Mutating a minibinder against ArsR

The target is ArsR, a bacterial transcriptional regulator of arsenical resistance. The binding site spreads across its helices and an adjoining pair of strands with their connecting loop. Every structure and binding effect described here comes from computation, not measurement.

Target sequence: MKNETAVAALAALAQDSRLAIFRLLVQAGPDGVSAGRIREALGVAPATLSFHLKELVHAGLIKNTQEGKFVIYRAQFETMNALIAFLTEHCCEGNPQGCGVPDVACKPAATKRGGVSTEPA

Starting binder, 74 residues: SDDLERIADLLAKYAEKYGNPDFLELYEMIKKGDLTEEEVEIALLDWFGDYIEDEDLEEFKRLIREFFEAIEQQ

The binder's third helix supplies much of the starting interface, lying against target Ala35, Pro46, Ala47, Val71 and Tyr73, with acidic residues paired to target Lys54 and Lys69. Each mutant is made from the current lead, initially the starting binder, and its mutations are kept only if it takes over that role.

1. The first mutant combines A43E, L45F and D50E. Binder Leu45 packs against target Gln66, Lys69 and Val71, while Ala43 grazes target Ser50 and Asp50 grazes target Phe70. The mutant is predicted to engage ArsR far less strongly than the current lead. No reliable bound arrangement emerges. Larger side chains at 43 or 45 may crowd the interface, but the cause cannot be isolated.

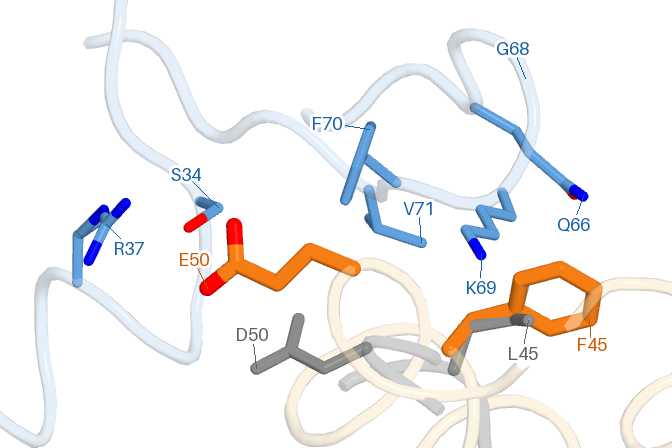
L45F and D50E near target Gln66, Lys69, Phe70 and Val71, with old side chains gray, new ones orange and target residues blue. Here and below, any dashes link polar atoms that lie close in one sampled model; only those that persist from model to model count as bonds in the text.

2. Next come W47R and E53T. Binder Trp47 rests on target Pro46 and Ala47 and hydrogen-bonds to the Pro46 backbone and Ser50; Glu53 brushes target Lys69. This mutant behaves as a severely compromised binder in the model. Its placement is uncertain, and a charged arginine plausibly suits the nonpolar proline and alanine poorly.

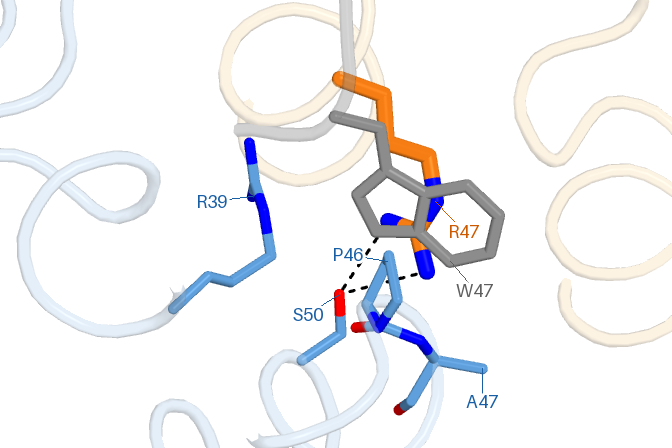
W47R beside target Arg39, Pro46, Ala47 and Ser50.

3. W47M changes the same tryptophan, together with D34I and E72A. Binder Asp34 hydrogen-bonds through its backbone to target Lys54, and Glu72 has no lasting contact. The combination seems to enhance predicted affinity and becomes the current lead. Met47 still covers target Pro46 and Ala47, suggesting that nonpolar packing suffices without the tryptophan's hydrogen bonds. Binder Asn20 and Asp22 now reach target Pro46, Ala45 and the Ala47 backbone. Ile34 and Ala72 make no stable contact, and binder Glu39 loses its salt bridge to Lys54. No single mutation can take the credit.

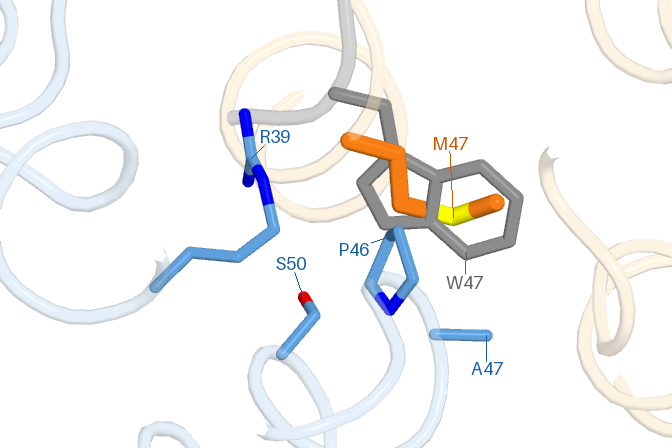
W47M beside target Arg39, Pro46, Ala47 and Ser50.

4. N20G, I42F and G49A alter binder residues that, respectively, lie on target Pro46, pack against Val71 and skim Lys69. Computed binding is far weaker than the current lead's, with no convincing pose. Phenylalanine may be too bulky beside Val71, although removing and adding loop glycines could also disturb the backbone.

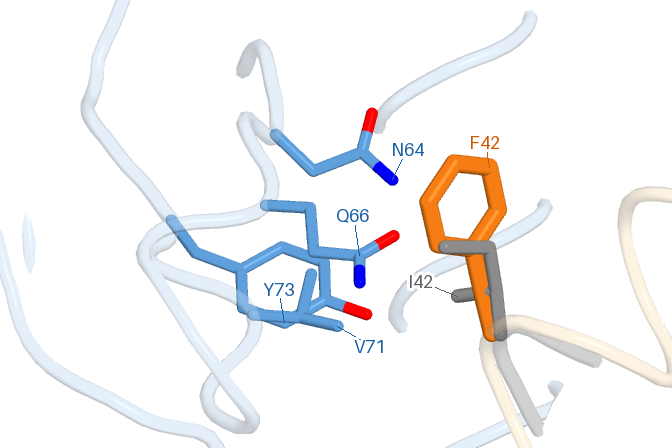
I42F with target Asn64, Gln66, Val71 and Tyr73.

5. This mutant carries L26Y, M29L and D50N. In the current lead, Leu26 and Met29 pack against target Phe51, and Asp50 forms a salt bridge with target Arg39. It is predicted to engage the target much less strongly. Leu29 stays on Phe51, but Tyr26 makes only glancing contact, and Asn50 lies on target Phe70 instead. Poorer packing and the lost charge pair may each contribute.

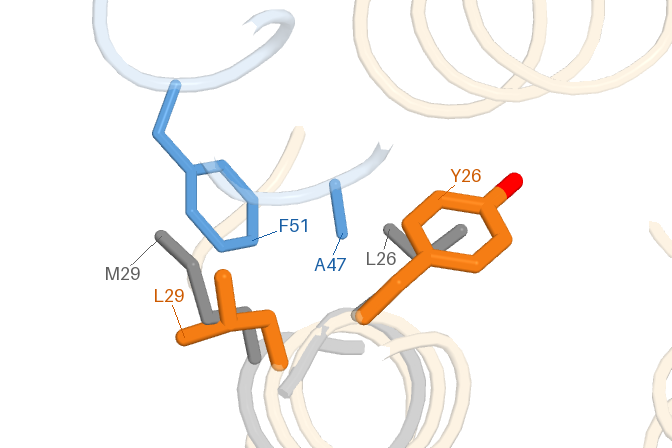
L26Y and M29L near target Ala47 and Phe51.

6. L35F and T36D are neighbours in a binder loop, where Leu35 packs against target Lys54 and Thr36 makes no sustained contact. The mutant behaves as an improved binder in the prediction and becomes the current lead. Phe35 touches both Lys54 and target Phe51. Binder Ile34 also settles on Phe51 and hydrogen-bonds through its backbone to Lys54, while Met29 reaches target Ala47 and the contacts gained by Asn20 and Asp22 lapse. A fuller hydrophobic cluster around Phe51 is the likely explanation, though Asp36 could help without touching the target.

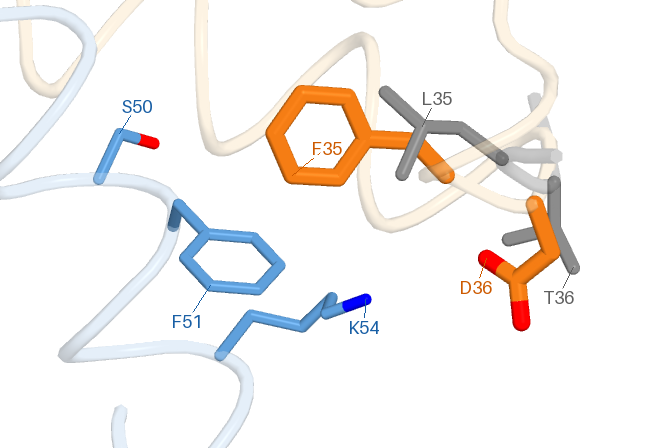
L35F and T36D near target Ser50, Phe51 and Lys54.

7. E41Y is paired with D46N. Binder Glu41 has no regular partner, whereas Asp46 packs against target Ala35, Ser50 and Tyr73, hydrogen-bonds to the latter two, and binds Arg39 through its backbone. The pair seems to diminish predicted affinity. Tyr41 packs against and hydrogen-bonds to target Gln66, but Asn46 retains only the Ala35 packing and the Tyr73 hydrogen bond. The new contact apparently fails to offset that loss.

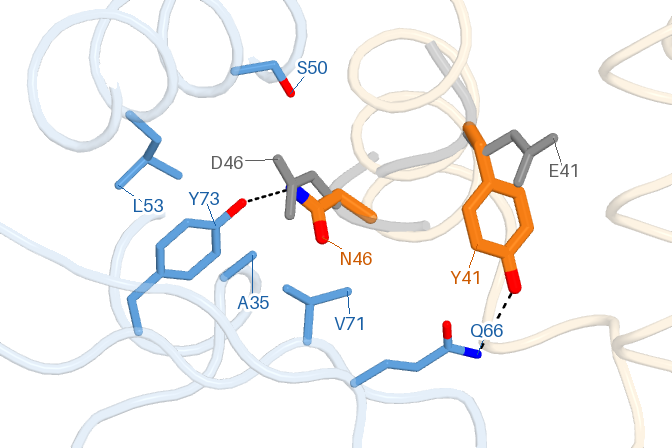
D46N and E41Y with target Ala35, Ser50, Gln66 and Tyr73.

8. D22V and A43P replace binder residues that lightly touch target Pro46 and Ser50. The mutant is modelled as binding far more weakly than the current lead and finds no dependable pose. Proline lacks the amide hydrogen a helix needs, so it may distort the main binding helix.

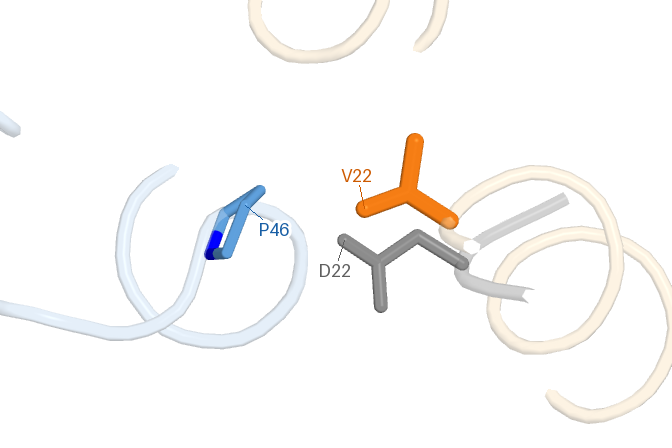
D22V near target Pro46.

9. E25D and D50E both preserve charge. Binder Glu25 skims target Ala47, and Asp50 now only brushes Arg39 and Phe70. The mutant is expected to engage ArsR about as strongly as the current lead, which stays. Asp25 remains marginal, Glu50 packs on Phe70, and binder Asp46 loses its packing on target Ser50 but keeps the hydrogen bond. These peripheral positions appear to accept either acid.

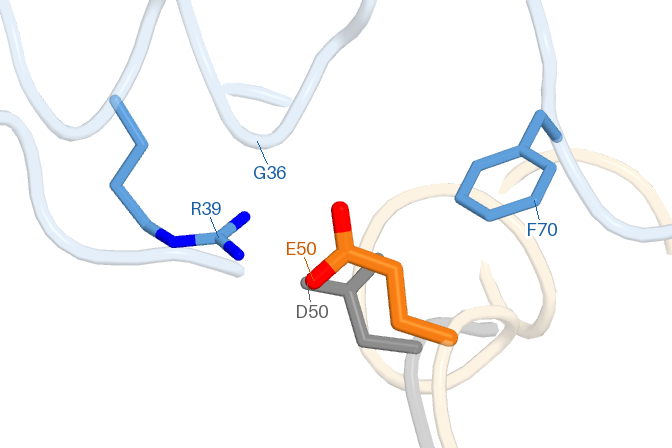
D50E near target Gly36, Arg39 and Phe70.

10. I52L and D54S concern target Lys69, which hydrogen-bonds to the backbone of binder Ile52 and forms a salt bridge with Asp54. The mutant behaves as a compromised binder in the model. Leu52 preserves the backbone bond, but Ser54 loses contact, making the missing salt bridge the likelier cause.

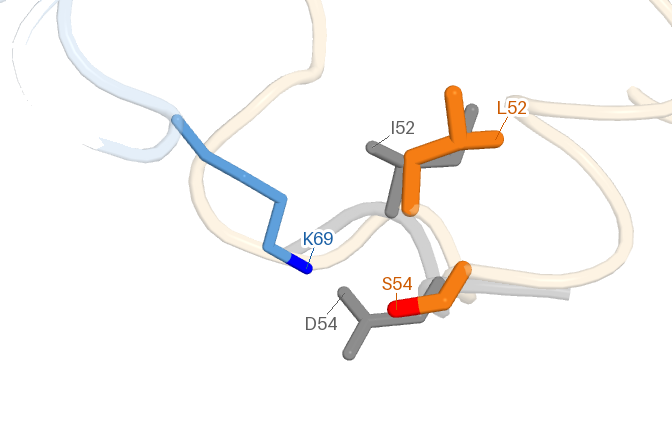
I52L and D54S beside target Lys69.

11. D46N and D50E are now combined with I71V. Binder Asp46 contacts target Ala35, Arg39, Ser50 and Tyr73, Asp50 is peripheral, and Ile71 has no stable target contact. The set seems to leave predicted affinity essentially intact, and the lead is unchanged. Asn46 keeps the aspartate's hydrogen bonds this time, Glu50 lies on target Phe70, and Val71 of the binder stays clear. Position 46 apparently needs hydrogen bonding more than charge.

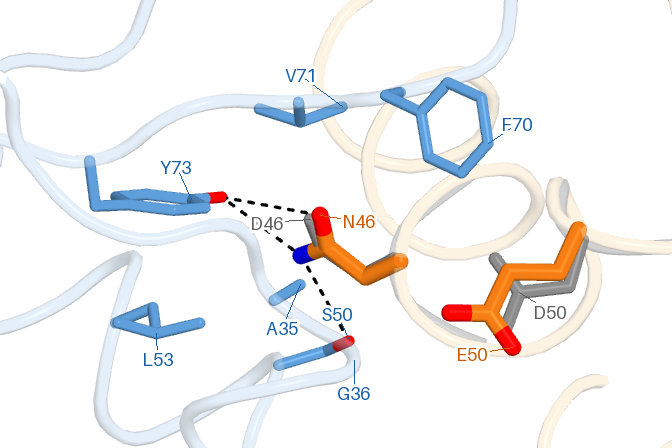
D46N and D50E with target Ala35, Ser50, Phe70 and Tyr73.

12. Here the same mutations at Asp46 and Asp50, D46N and D50E, accompany E41Y at the noncontacting Glu41. Computed binding falls far below the current lead's. Tyr41 again engages target Gln66, while Asn46 loses target Ser50 and binder Asp54 loses its salt bridge to Lys69. Comparison with mutant 11 casts suspicion on the tyrosine, which may shift the binder, although the two also differ at position 71.

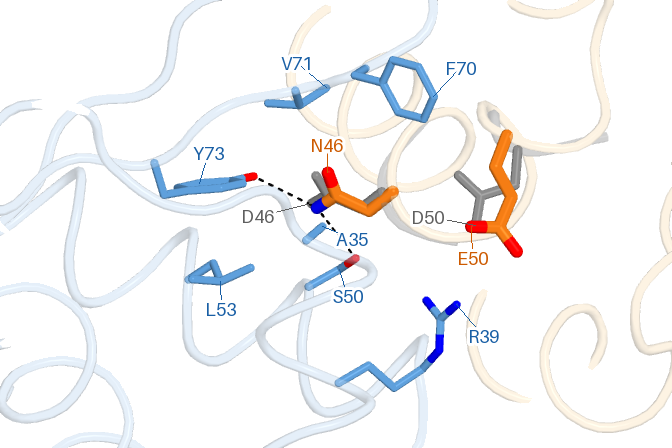
D46N and D50E with target Ala35, Arg39, Ser50, Phe70 and Tyr73.

13. F35Y adds a hydroxyl to the binder ring lying on target Phe51 and Lys54, and D50K reverses a charge near target Arg39 and Phe70. The mutant is predicted to engage far less strongly than the current lead. Tyr35 keeps the ring's contacts, Lys50 grazes target Lys69 and Phe70, and binder Asp46 loses Ser50. Repulsion from Arg39 and Lys69 is plausible, but the hydroxyl may also cost something.

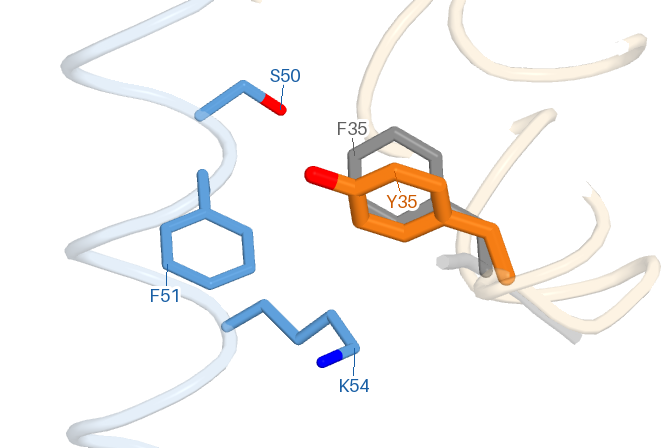
F35Y with target Ser50, Phe51 and Lys54.

14. E25I and E53S replace binder glutamates that just reach target Ala47 and Lys69. In the model this is a weaker binder than the current lead. The new residues are equally marginal, so their own contacts explain little. Elsewhere, binder Met29 slips off target Phe51 and Asp46 stops packing on Ser50.

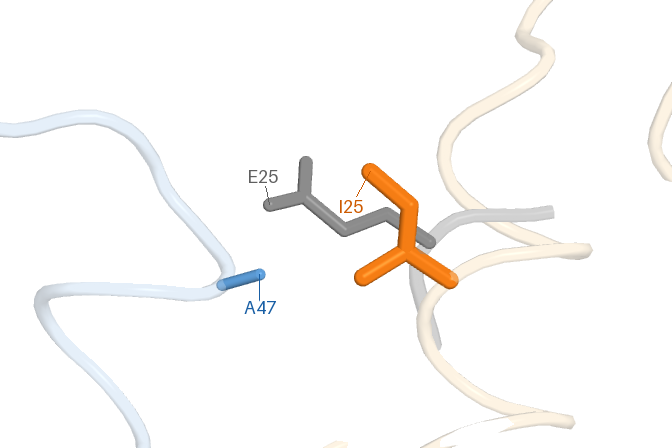
E25I near target Ala47.

15. I42A, D54E and L57M change binder Ile42, which lies on target Val71, and Asp54 and Leu57, which hold target Lys69 by charge and packing. Together they seem to diminish predicted affinity sharply. Ala42 hardly reaches the strands, Glu54 and Met57 lose contact, and binder Leu45 and Asp46 let go of Lys69 and Ser50, respectively. Keeping the charge at 54 does not preserve the bridge here, so geometry probably matters too.

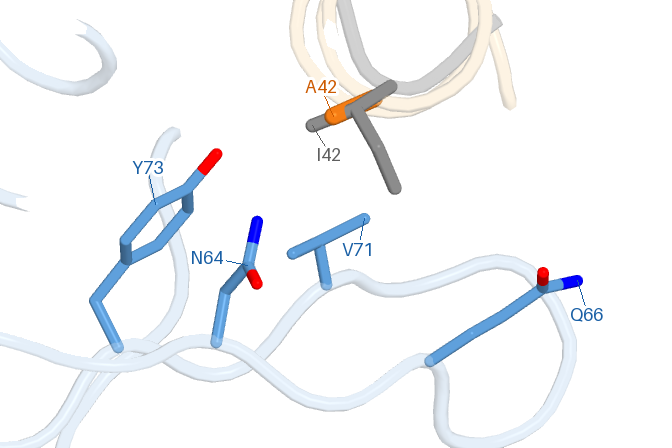
I42A with target Asn64, Gln66, Val71 and Tyr73.

16. E39I, D46A and D54Y each replace a binder acid. Glu39 packs on target Lys54 and hydrogen-bonds to His58, Asp46 bonds to target Ser50 and Tyr73, and Asp54 pairs with Lys69. Modelled binding is far weaker than the current lead's, and no credible pose forms. Removing so many polar anchors at once is the probable cause.

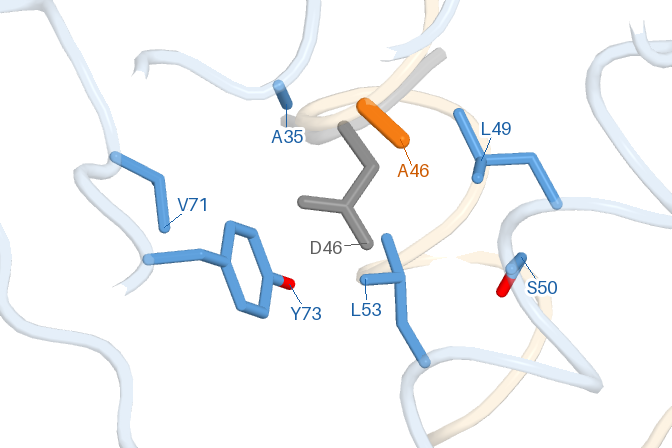
D46A with target Ala35, Ser50, Leu53 and Tyr73.

17. E25N alters a slight contact with target Ala47, and L45V shortens the binder leucine spanning target Gln66, Lys69 and Val71. The mutant is predicted to engage much less strongly than the current lead. Asn25 stays marginal, Val45 reaches only Val71, and binder Asp46 and Leu57 lose Ser50 and Lys69, respectively. Valine seems too short to support this patch.

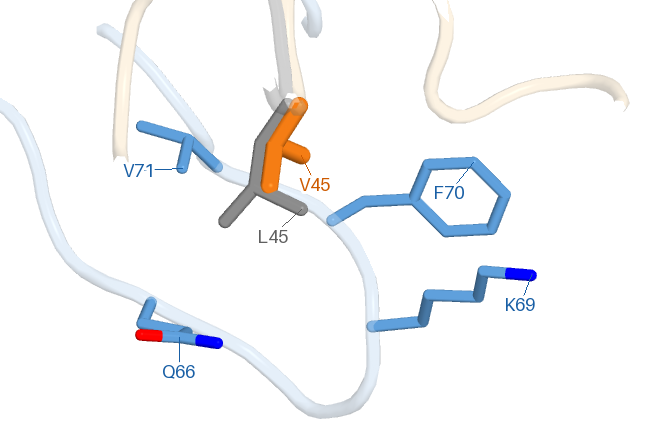
L45V with target Gln66, Lys69, Phe70 and Val71.

18. L45P changes that same leucine, while F35L removes the binder ring from target Phe51 and Lys54. The mutant behaves as a badly compromised binder in the prediction, without a trustworthy pose. Earlier leads docked with Leu35, so disruption of the helix by proline is the stronger suspect.

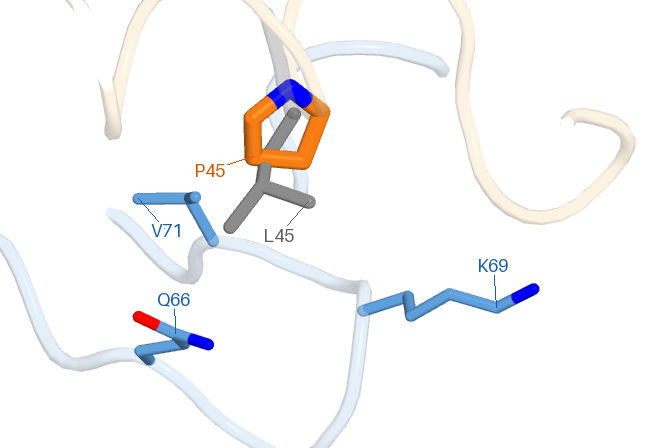
L45P near target Gln66, Lys69 and Val71, with the mutant superposed on the earlier design's pose.

19. D50E, at the edge of target Arg39 and Phe70, is joined by L57Q, at the binder leucine packed against target Lys69. The pair seems to reduce predicted affinity greatly. Glu50 lies on Phe70, Gln57 scarcely meets Lys69, and binder Leu45, Met29 and Asp46 lose packing on Lys69, Phe51 and Ser50, respectively. Since D50E is tolerated in mutants 9 and 11, the loss of leucine against the lysine's aliphatic stem is more likely responsible.

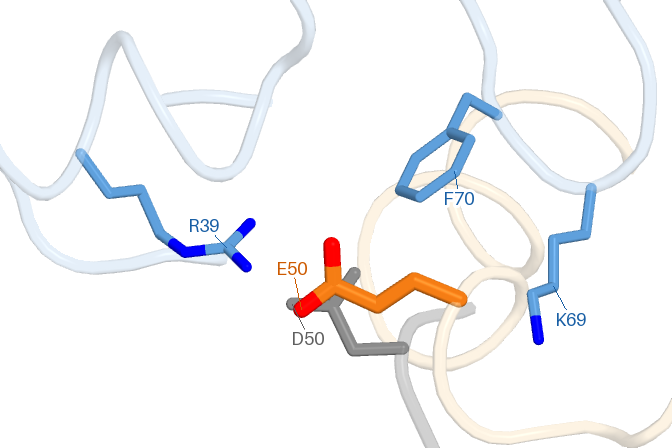
D50E near target Arg39, Lys69 and Phe70.

The best design overall is mutant 6, carrying D34I, L35F, T36D, W47M and E72A. It is predicted to bind far better than the starting design, with a confidently modelled interface.

Final binder: SDDLERIADLLAKYAEKYGNPDFLELYEMIKKGIFDEEEVEIALLDMFGDYIEDEDLEEFKRLIREFFEAIAQQ

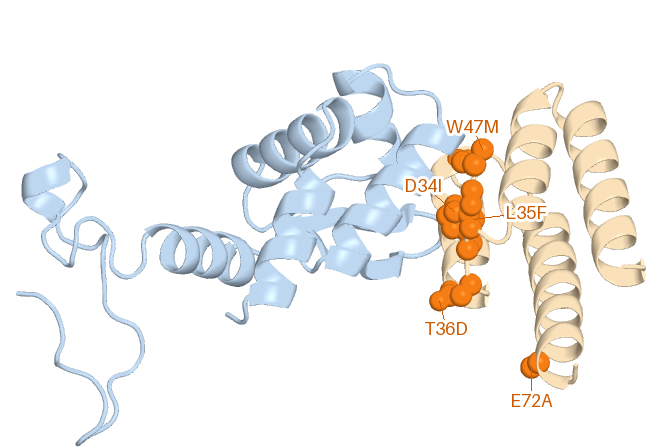
The final complex, with the target pale blue, the binder pale orange and side chains that differ from the start as orange spheres.

The predictions favor hydrophobic cover for target Phe51 from binder Met29, Ile34 and Phe35, and a nonpolar residue such as Met47 over target Pro46 and Ala47. Against the target's strands and loop, they favor medium-sized aliphatic side chains: Ile42 on Val71, Leu45 across Gln66, Lys69 and Val71, and Leu57 on Lys69. The preferred polar anchors are binder Glu39 at target Lys54 and His58, Asp54 and the residue 52 backbone at Lys69, and Asp46, or in some settings asparagine, at Ser50 and Tyr73. Binder positions 25 and 50 accept either acid. Although mutations were always tested in combination, the predictions argue against proline in the third helix, larger or smaller residues at 42 and 45, tyrosine at 41, positive charge at 47 or 50, and anything that loosens the hold on target Lys69.